Engineer: The target is the NAC-A/B domain of the nascent polypeptide-associated complex protein from Thermoplasma acidophilum.

Target sequence: RMNSREMRRLMAQMGIKSTEMDDVTKVIFKGKTKDYVIDNAQVTMIEAQGVKTFQVVGTMREVPKEPEE

Starting nanobody, with both chains numbered sequentially: QVQLVESGGSLVQPGGSLRLSCAASGRIDFIIFMGWFRQAPGKEREFVAAIVTISGSTNYADSAKGRFTLSRDNTKNTVYLQMNSLKPDDTAVYYCAALVLEVKGGKIYLEDYWGQGTQVTVSS

This is the structural model for those sequences.
Amino acid sequence: RMNSREMRRLMAQMGIKSTEMDDVTKVIFKGKTKDYVIDNAQVTMIEAQGVKTFQVVGTMREVPKEPEE
Amino acid sequence: QVQLVESGGSLVQPGGSLRLSCAASGRIDFIIFMGWFRQAPGKEREFVAAIVTISGSTNYADSAKGRFTLSRDNTKNTVYLQMNSLKPDDTAVYYCAALVLEVKGGKIYLEDYWGQGTQVTVSS
């Protein structure tokens, strides 16, 4: 298993960055007909060659969109 | 977990070619990158070439550009390193490695997996 310094050096050589988004506690996906909510989400951002991707772990629930008056 | 098995290392003459292969088994669908690293005697392990699956791009170290080609066979979960125009400076143990995203107990972990290495020797 690679130690964290070697891993960071090798990831930097490949242009990959991993960031824990510790200040994010909830993720909301706003859909056309409903929303999806993940409470207490753990979010890890992985960036490579200017592309940002997000890994989200948690329990998802569907939420109906509120009707407009 | 992920197991990596390398093959293809050999003794070759300068200017020669070799094709290394690395077969992966296990939970391949969560791989962040998969590729090749090398370590020459007395040196730190260094990056050679990798497929970054989350972006879909292939990256090469400057020392490999123009001479080495990384490819993969998605049906076999195998990556290949075609090495052409080999030089004595390419002599090293070549390691296949993968960085895998794993979920344990509802939490995300990044885990690295390494093969045992395959020796490439470029000499007259």

What is the site like?

Analyst: It spans a greasy helical patch, including target Met7, Leu10 and Met14, and strands bearing Ile46, Gln55 and Val57. The nanobody's framework meets the helix, while its binding loops, CDR1 to CDR3, reach both surfaces. All structures and outcomes here are computed, and none is measured.

Engineer: Should I expect p.Asn59Leu + p.Leu101Ile + p.Ile108Met + p.Leu110Gly in the nanobody to leave binding intact, or change it?

Analyst: Change it for the worse, by prediction, so the start remains our working design. Binder Asn59 and Ile108 originally hydrogen-bond to target Met14 and Gln42. The variant cannot be placed reliably, so what becomes of those bonds is unknown.

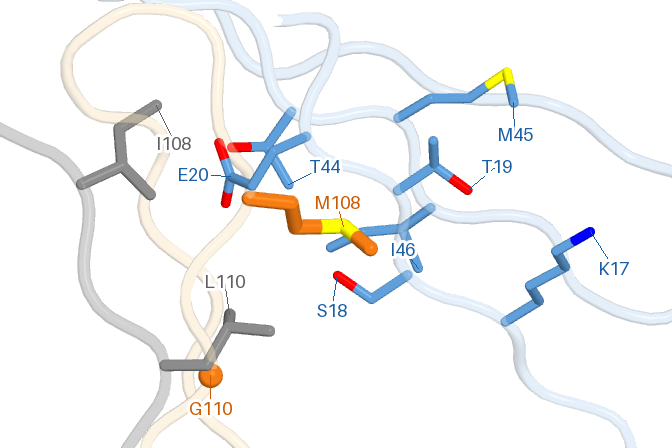
Mutations p.Ile108Met + p.Leu110Gly are overlaid on the earlier pose, old side chains gray and new orange, with target Ser18, Thr44 and Ile46 blue. The close-ups each come from a single predicted structure, whose polar contacts are dashed; a bond that most other predictions lack is treated as absent in the text.

Engineer: What happens to binding with p.Phe33Met + p.Leu99Asn?

Analyst: It is predicted to deteriorate. In the working design, binder Phe33 covers target Met14 and Ile16, and binder Leu99 meets target Met7 and Met11. No dependable pose emerges, but a polar asparagine plausibly suits those methionines poorly.

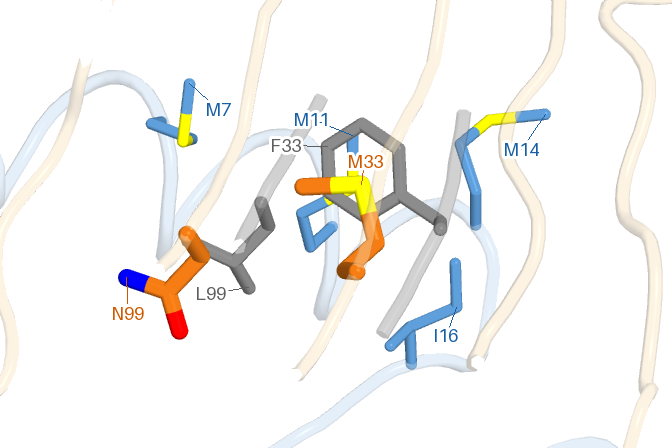
Mutations p.Phe33Met + p.Leu99Asn appear with target Met7, Met11, Met14 and Ile16.

Engineer: Is the p.Ile54Val + p.Lys107His variant stronger than the working design, or weaker?

Analyst: Neither; predicted binding is equivalent, so it is not kept. The shorter valine still reaches target Ile46, and binder position 107 only grazes the target with either side chain.

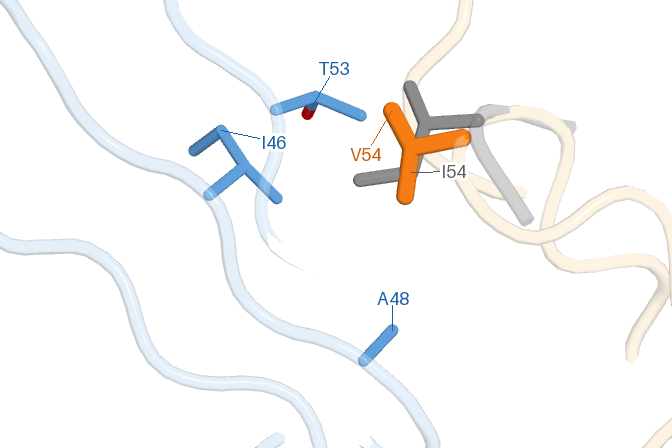
Mutation p.Ile54Val appears with target Ile46, Ala48 and Thr53.

Engineer: Should p.Phe33Leu + p.Ile54Trp + p.Glu111Asp + p.Asp112Phe leave binding intact, or change it?

Analyst: Leave it intact, as modelled, and the working design stands. Binder Leu33 and Asp111 keep their predecessors' partners, while Trp54 moves to target Thr53 and Gln55. Binder Phe112 trades a hydrogen bond for wider hydrophobic contact with the helix, but framework bonds to target Arg9 and Gln13 disappear, perhaps cancelling the gain.

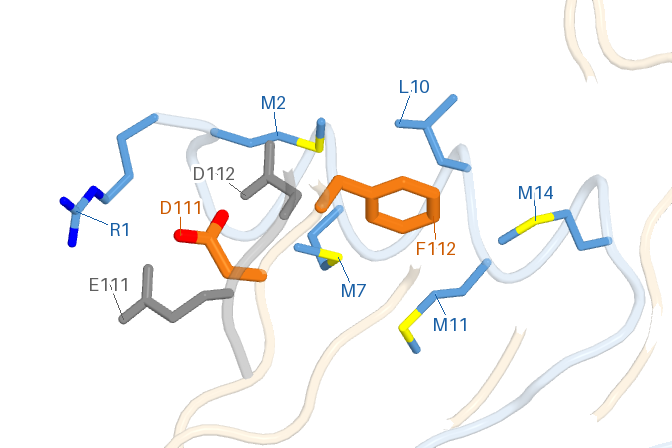
Mutations p.Glu111Asp + p.Asp112Phe appear with target Arg1, Met2, Met7 and Leu10.

Engineer: What happens when the binder carries p.Ser55Pro + p.Ser57Thr?

Analyst: Predicted binding improves, and both mutations carry forward. The CDR2 serines' hydrogen bonds to target Gln49 go, the proline rests against target Val51, and binder Ile54 switches from target Ile46 to Thr53. Proline may steady the loop, though neither mutation is tested alone.

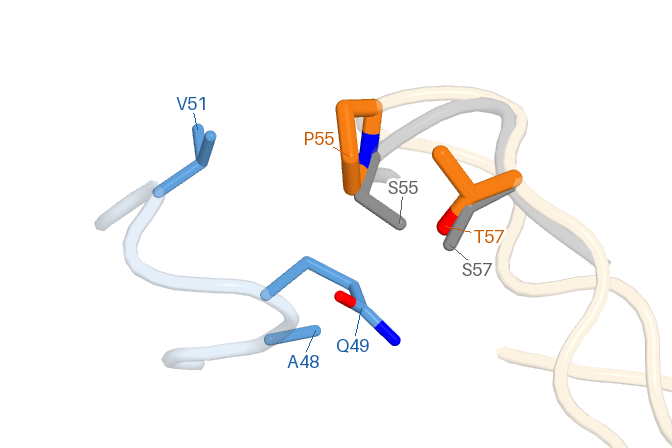
Mutations p.Ser55Pro + p.Ser57Thr appear with target Ala48, Gln49 and Val51.

Engineer: Which describes p.Ile32Thr + p.Ala50Asn + p.Val52Asn, a stronger binder or a weaker one?

Analyst: A far weaker one, by prediction, with no trustworthy pose. Before mutation, binder Ile32 and Val52 lie against target Ile46 and Ile16. Polar replacements would shed water there without finding bonding partners, a likely cost.

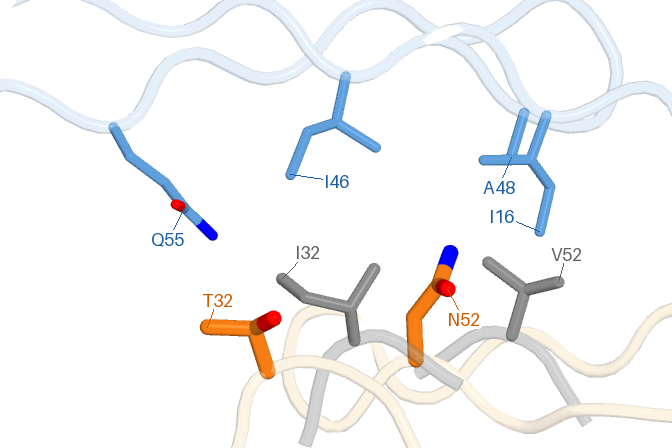
Mutations p.Ile32Thr + p.Val52Asn appear with target Ile16, Ile46 and Ala48.

Engineer: Should I expect p.Phe33Tyr + p.Ile54Val + p.Asp112Tyr to change binding?

Analyst: Yes, much for the worse in the prediction. Binder Phe33 sits among target Met7, Met14 and Ile16, where tyrosine's hydroxyl might be unwelcome. With three mutations and no reliable structure, that remains a guess.

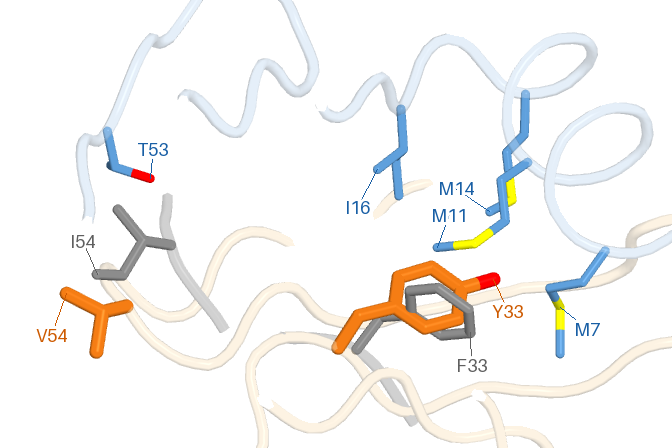
Mutations p.Phe33Tyr + p.Ile54Val appear with target Met14, Ile16 and Thr53.

Engineer: What does p.Ile32Asn + p.Gly106Leu + p.Lys107Thr do to binding?

Analyst: It is expected to deteriorate. Binder Asn32 exchanges hydrophobic contact with target Ile46 for a hydrogen bond to Gln55, and the leucine reaches target Gly58. The pose shifts, taking binder Phe33 and Phe37 off target Met14, which may outweigh the additions.

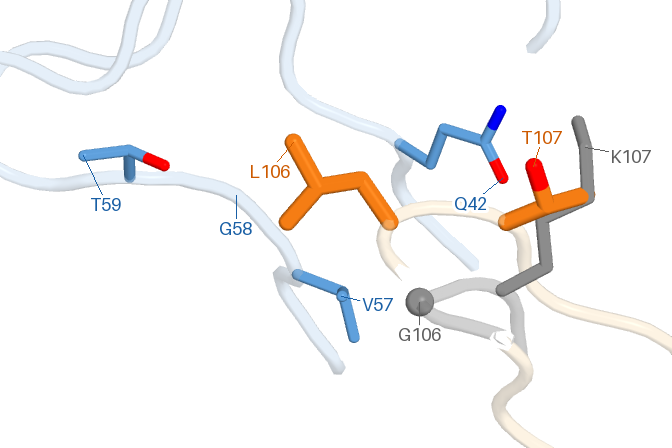
Mutations p.Gly106Leu + p.Lys107Thr appear with target Gln42, Val57 and Gly58.

Engineer: Is the p.Ile32Val + p.Ala50Gly variant stronger or weaker?

Analyst: Neither; it is modelled as equivalent and set aside. Both smaller residues withdraw from the target, while binder Phe33 and Phe47 pick up target Leu10, possibly compensating.

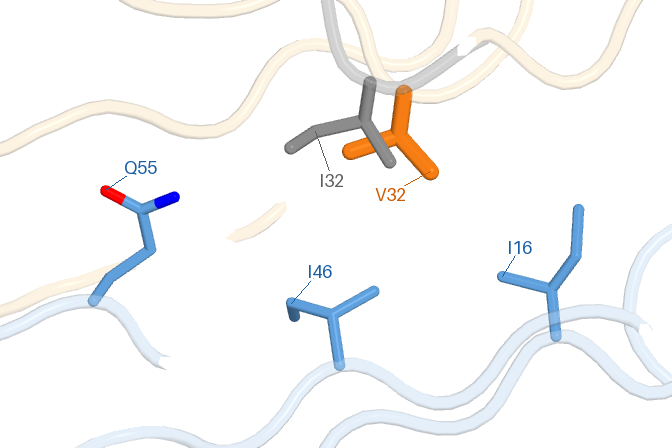
Mutation p.Ile32Val appears with target Ile16, Ile46 and Gln55.

Engineer: Does p.Pro55Ala + p.Asn59Asp + p.Leu101His + p.Asp112Asn leave binding intact, or change it?

Analyst: It changes predicted binding for the worse. The histidine gains a hydrogen bond to target Gln55, and the new asparagine one to target Met2. However, binder position 59 loses its bonds to target Met14 and Gln49, and position 55 slips from target Val51 to Ala48. Those CDR2 losses may dominate.

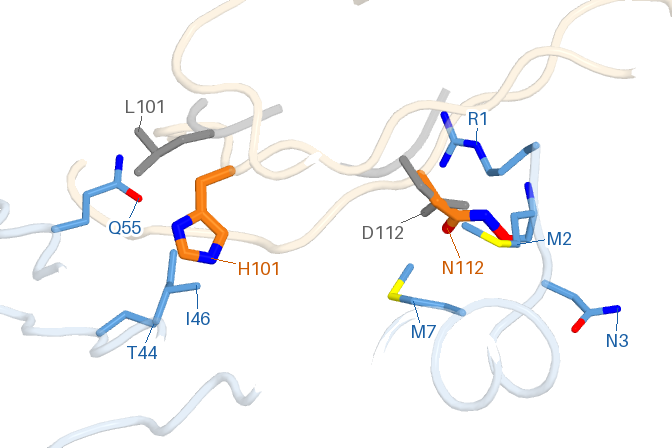
Mutations p.Leu101His + p.Asp112Asn appear with target Met2, Met7, Ile46 and Gln55.

Engineer: What happens to binding with p.Ile32Phe + p.Leu110Pro?

Analyst: Computed binding deteriorates, and the pose is uncertain. Phenylalanine may crowd target Ile46. Binder Leu110 only brushes the target, but proline there could distort CDR3.

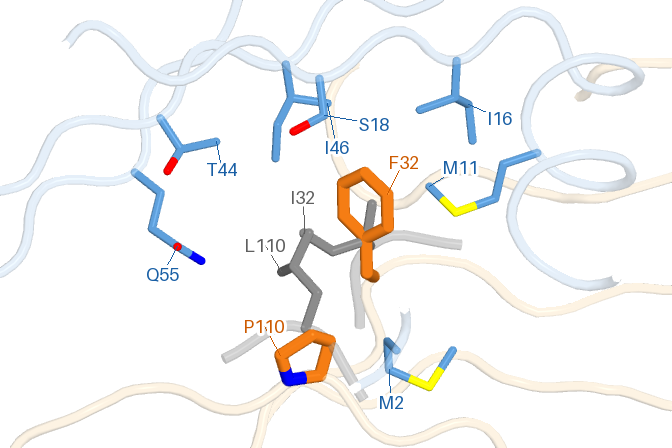
Mutations p.Ile32Phe + p.Leu110Pro appear with target Ile16, Ser18 and Ile46.

Engineer: Does p.Gly106Asn + p.Leu110Ile + p.Asp112Thr make a stronger binder or a weaker one?

Analyst: A weaker one, by prediction. Binder positions 106 and 110 still touch only lightly, and 112 stays against target Met2 and Met7. The contacts do not explain this step.

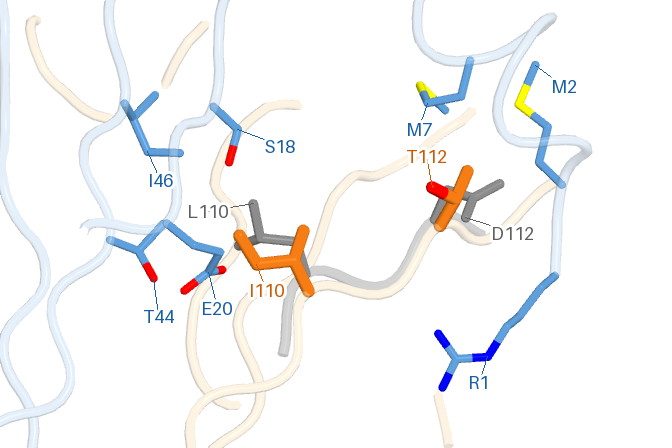
Mutations p.Leu110Ile + p.Asp112Thr appear with target Met2, Met7, Ser18 and Ile46.

Engineer: Should I expect p.Phe30Thr + p.Val52Ile + p.Asp112Gly to leave binding intact, or change it?

Analyst: Change it for the better, as predicted, and this becomes the working design. Binder Ile52, one carbon larger, keeps target Ile16 and adds Met14 and Gln49. Binder Gly112 bonds backbone to backbone with target Met2. Either could help, as could binder Thr30 near target Gln55, and the gain comes despite a lost framework salt bridge to target Glu6.

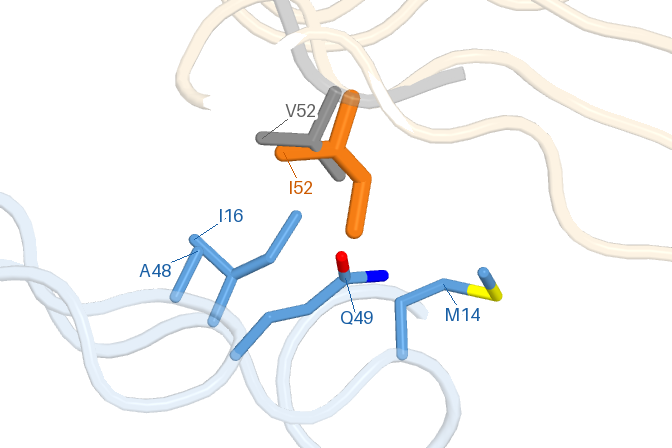
Mutation p.Val52Ile appears with target Met14, Ile16 and Gln49.

Engineer: What happens when the binder carries p.Phe33Leu + p.Gly106Trp?

Analyst: Predicted binding stays level, so the working design is unchanged. Leucine covers target Leu10, Met14 and Ile16 as phenylalanine does. Tryptophan settles against target Val57 and Gly58 without evident benefit.

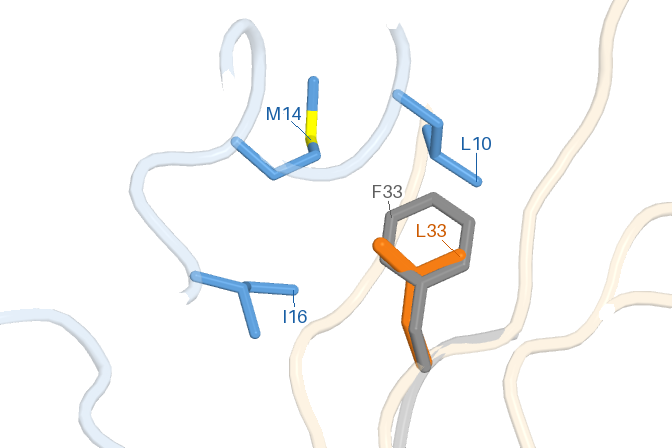
Mutation p.Phe33Leu appears with target Leu10, Met14 and Ile16.

Engineer: Is p.Phe33Leu + p.Thr53Trp + p.Val100Met + p.Gly106Trp stronger than the working design, or weaker?

Analyst: Stronger, by prediction, and all four are kept. Binder Leu33 and Trp106 sit much as in the previous step, so the difference points to Trp53, Met100 or both, at least in this combination. Neither holds a target contact; they might shape the loops.

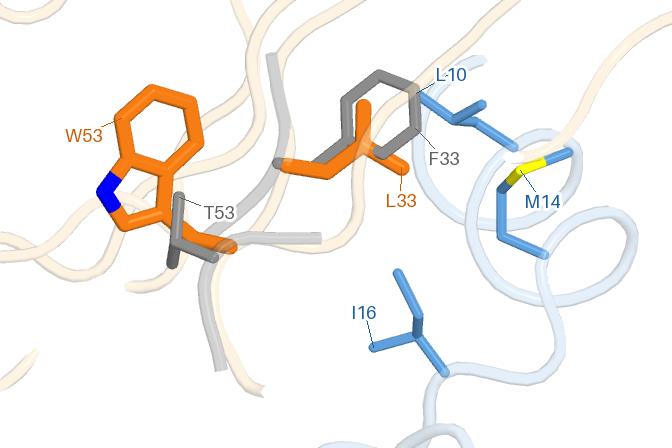
Mutations p.Phe33Leu + p.Thr53Trp appear with target Leu10, Met14 and Ile16.

Engineer: Should p.Thr30Val + p.Asn59Pro + p.Leu110Ala leave binding intact, or change it?

Analyst: Change it, with a large predicted loss and no credible pose. Valine lacks the hydroxyl of binder Thr30, which now bonds to target Gln55. Alanine would struggle to replace binder Leu110, now against target Met7 and Met11, and proline could disturb the binder's backbone beside target Met14. Any of these may contribute.

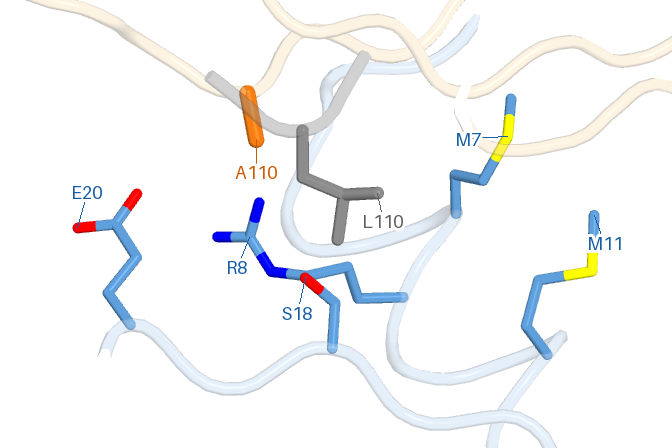
Mutation p.Leu110Ala appears with target Met7, Met11 and Ser18.

Engineer: What does p.Asp29Gly + p.Glu102Gln do to binding?

Analyst: It is expected to improve, and both join the working design. Neither position engages the target consistently, before or after, so contacts offer no explanation. Each mutation removes a negative charge, which might act indirectly.

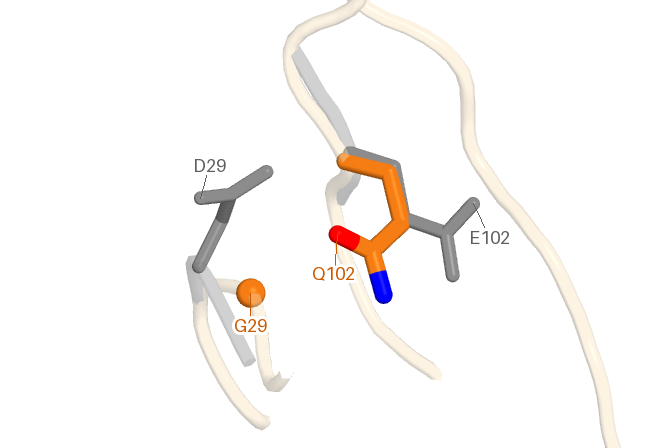
Mutations p.Asp29Gly + p.Glu102Gln appear with no target residue close enough to draw.

Engineer: Which describes p.Leu101His + p.Gly105Leu + p.Gly112Leu, stronger or weaker?

Analyst: Far weaker, as modelled. Binder His101 keeps the same partners and Leu105 finds none. Binder Leu112 leans on the helix but loses the backbone bond to target Met2, while its neighbours Tyr113 and Trp114 release target Arg1 and Met2. That disruption is a plausible cause, though bulk alone is not, since an earlier variant tolerates phenylalanine at 112.

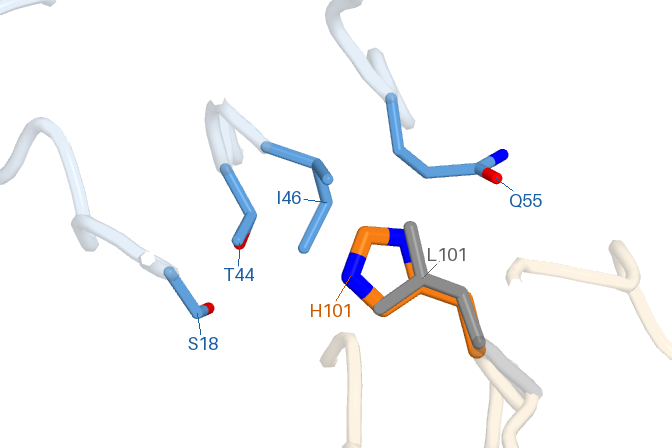
Mutation p.Leu101His appears with target Thr44, Ile46 and Gln55.

Engineer: Should I expect p.Val103Thr + p.Lys104Tyr to change binding?

Analyst: No, predicted binding stays intact, and the pair is not adopted. Threonine, shaped like valine, still meets target Val57. Removing binder Lys104's positive charge near target Arg1 brings no apparent gain in this pairing.

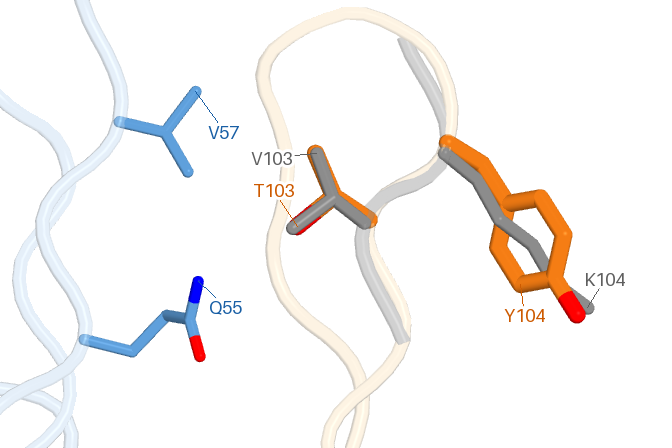
Mutations p.Val103Thr + p.Lys104Tyr appear with target Gln55 and Val57.

Engineer: Which design comes out best overall?

Analyst: The one carrying p.Asp29Gly + p.Phe30Thr + p.Phe33Leu + p.Val52Ile + p.Thr53Trp + p.Ser55Pro + p.Ser57Thr + p.Val100Met + p.Glu102Gln + p.Gly106Trp + p.Asp112Gly. It is predicted to bind far better than the start, with a confidently modelled interface.

Final sequence: QVQLVESGGSLVQPGGSLRLSCAASGRIGTIILMGWFRQAPGKEREFVAAIIWIPGTTNYADSAKGRFTLSRDNTKNTVYLQMNSLKPDDTAVYYCAALMLQVKGWKIYLEGYWGQGTQVTVSS

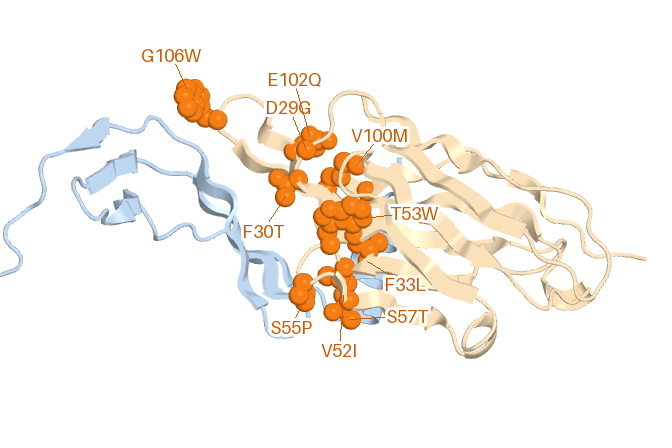
The final complex shows the target pale blue, the binder pale orange and side chains differing from the start as orange spheres.

Engineer: What does this target want from a binder?

Analyst: The predictions favor hydrophobic cover over both surfaces. Binder Leu33, Phe37, Phe47, Leu99 and Leu110 cover the methionine-rich helix, with phenylalanine also acceptable at 33. Aliphatic residues at binder 32 and 52 flank target Ile16, while binder Leu101, Val103 and Ile108 lie across the strands.

Around that core, they favor binder Pro55 with Thr57 beside target Gln49, Thr30 bonding to target Gln55, an acid at 111 facing target Arg1, and Gly112 pairing with the backbone of target Met2. Away from the interface, they favor binder Trp53 with Met100, and uncharged residues at 29 and 102.

They disfavor combinations that put polar residues at binder 32, 52 or 99, or that replace Asn59 or Leu110. Because every step changes several residues, each single-position preference remains an inference.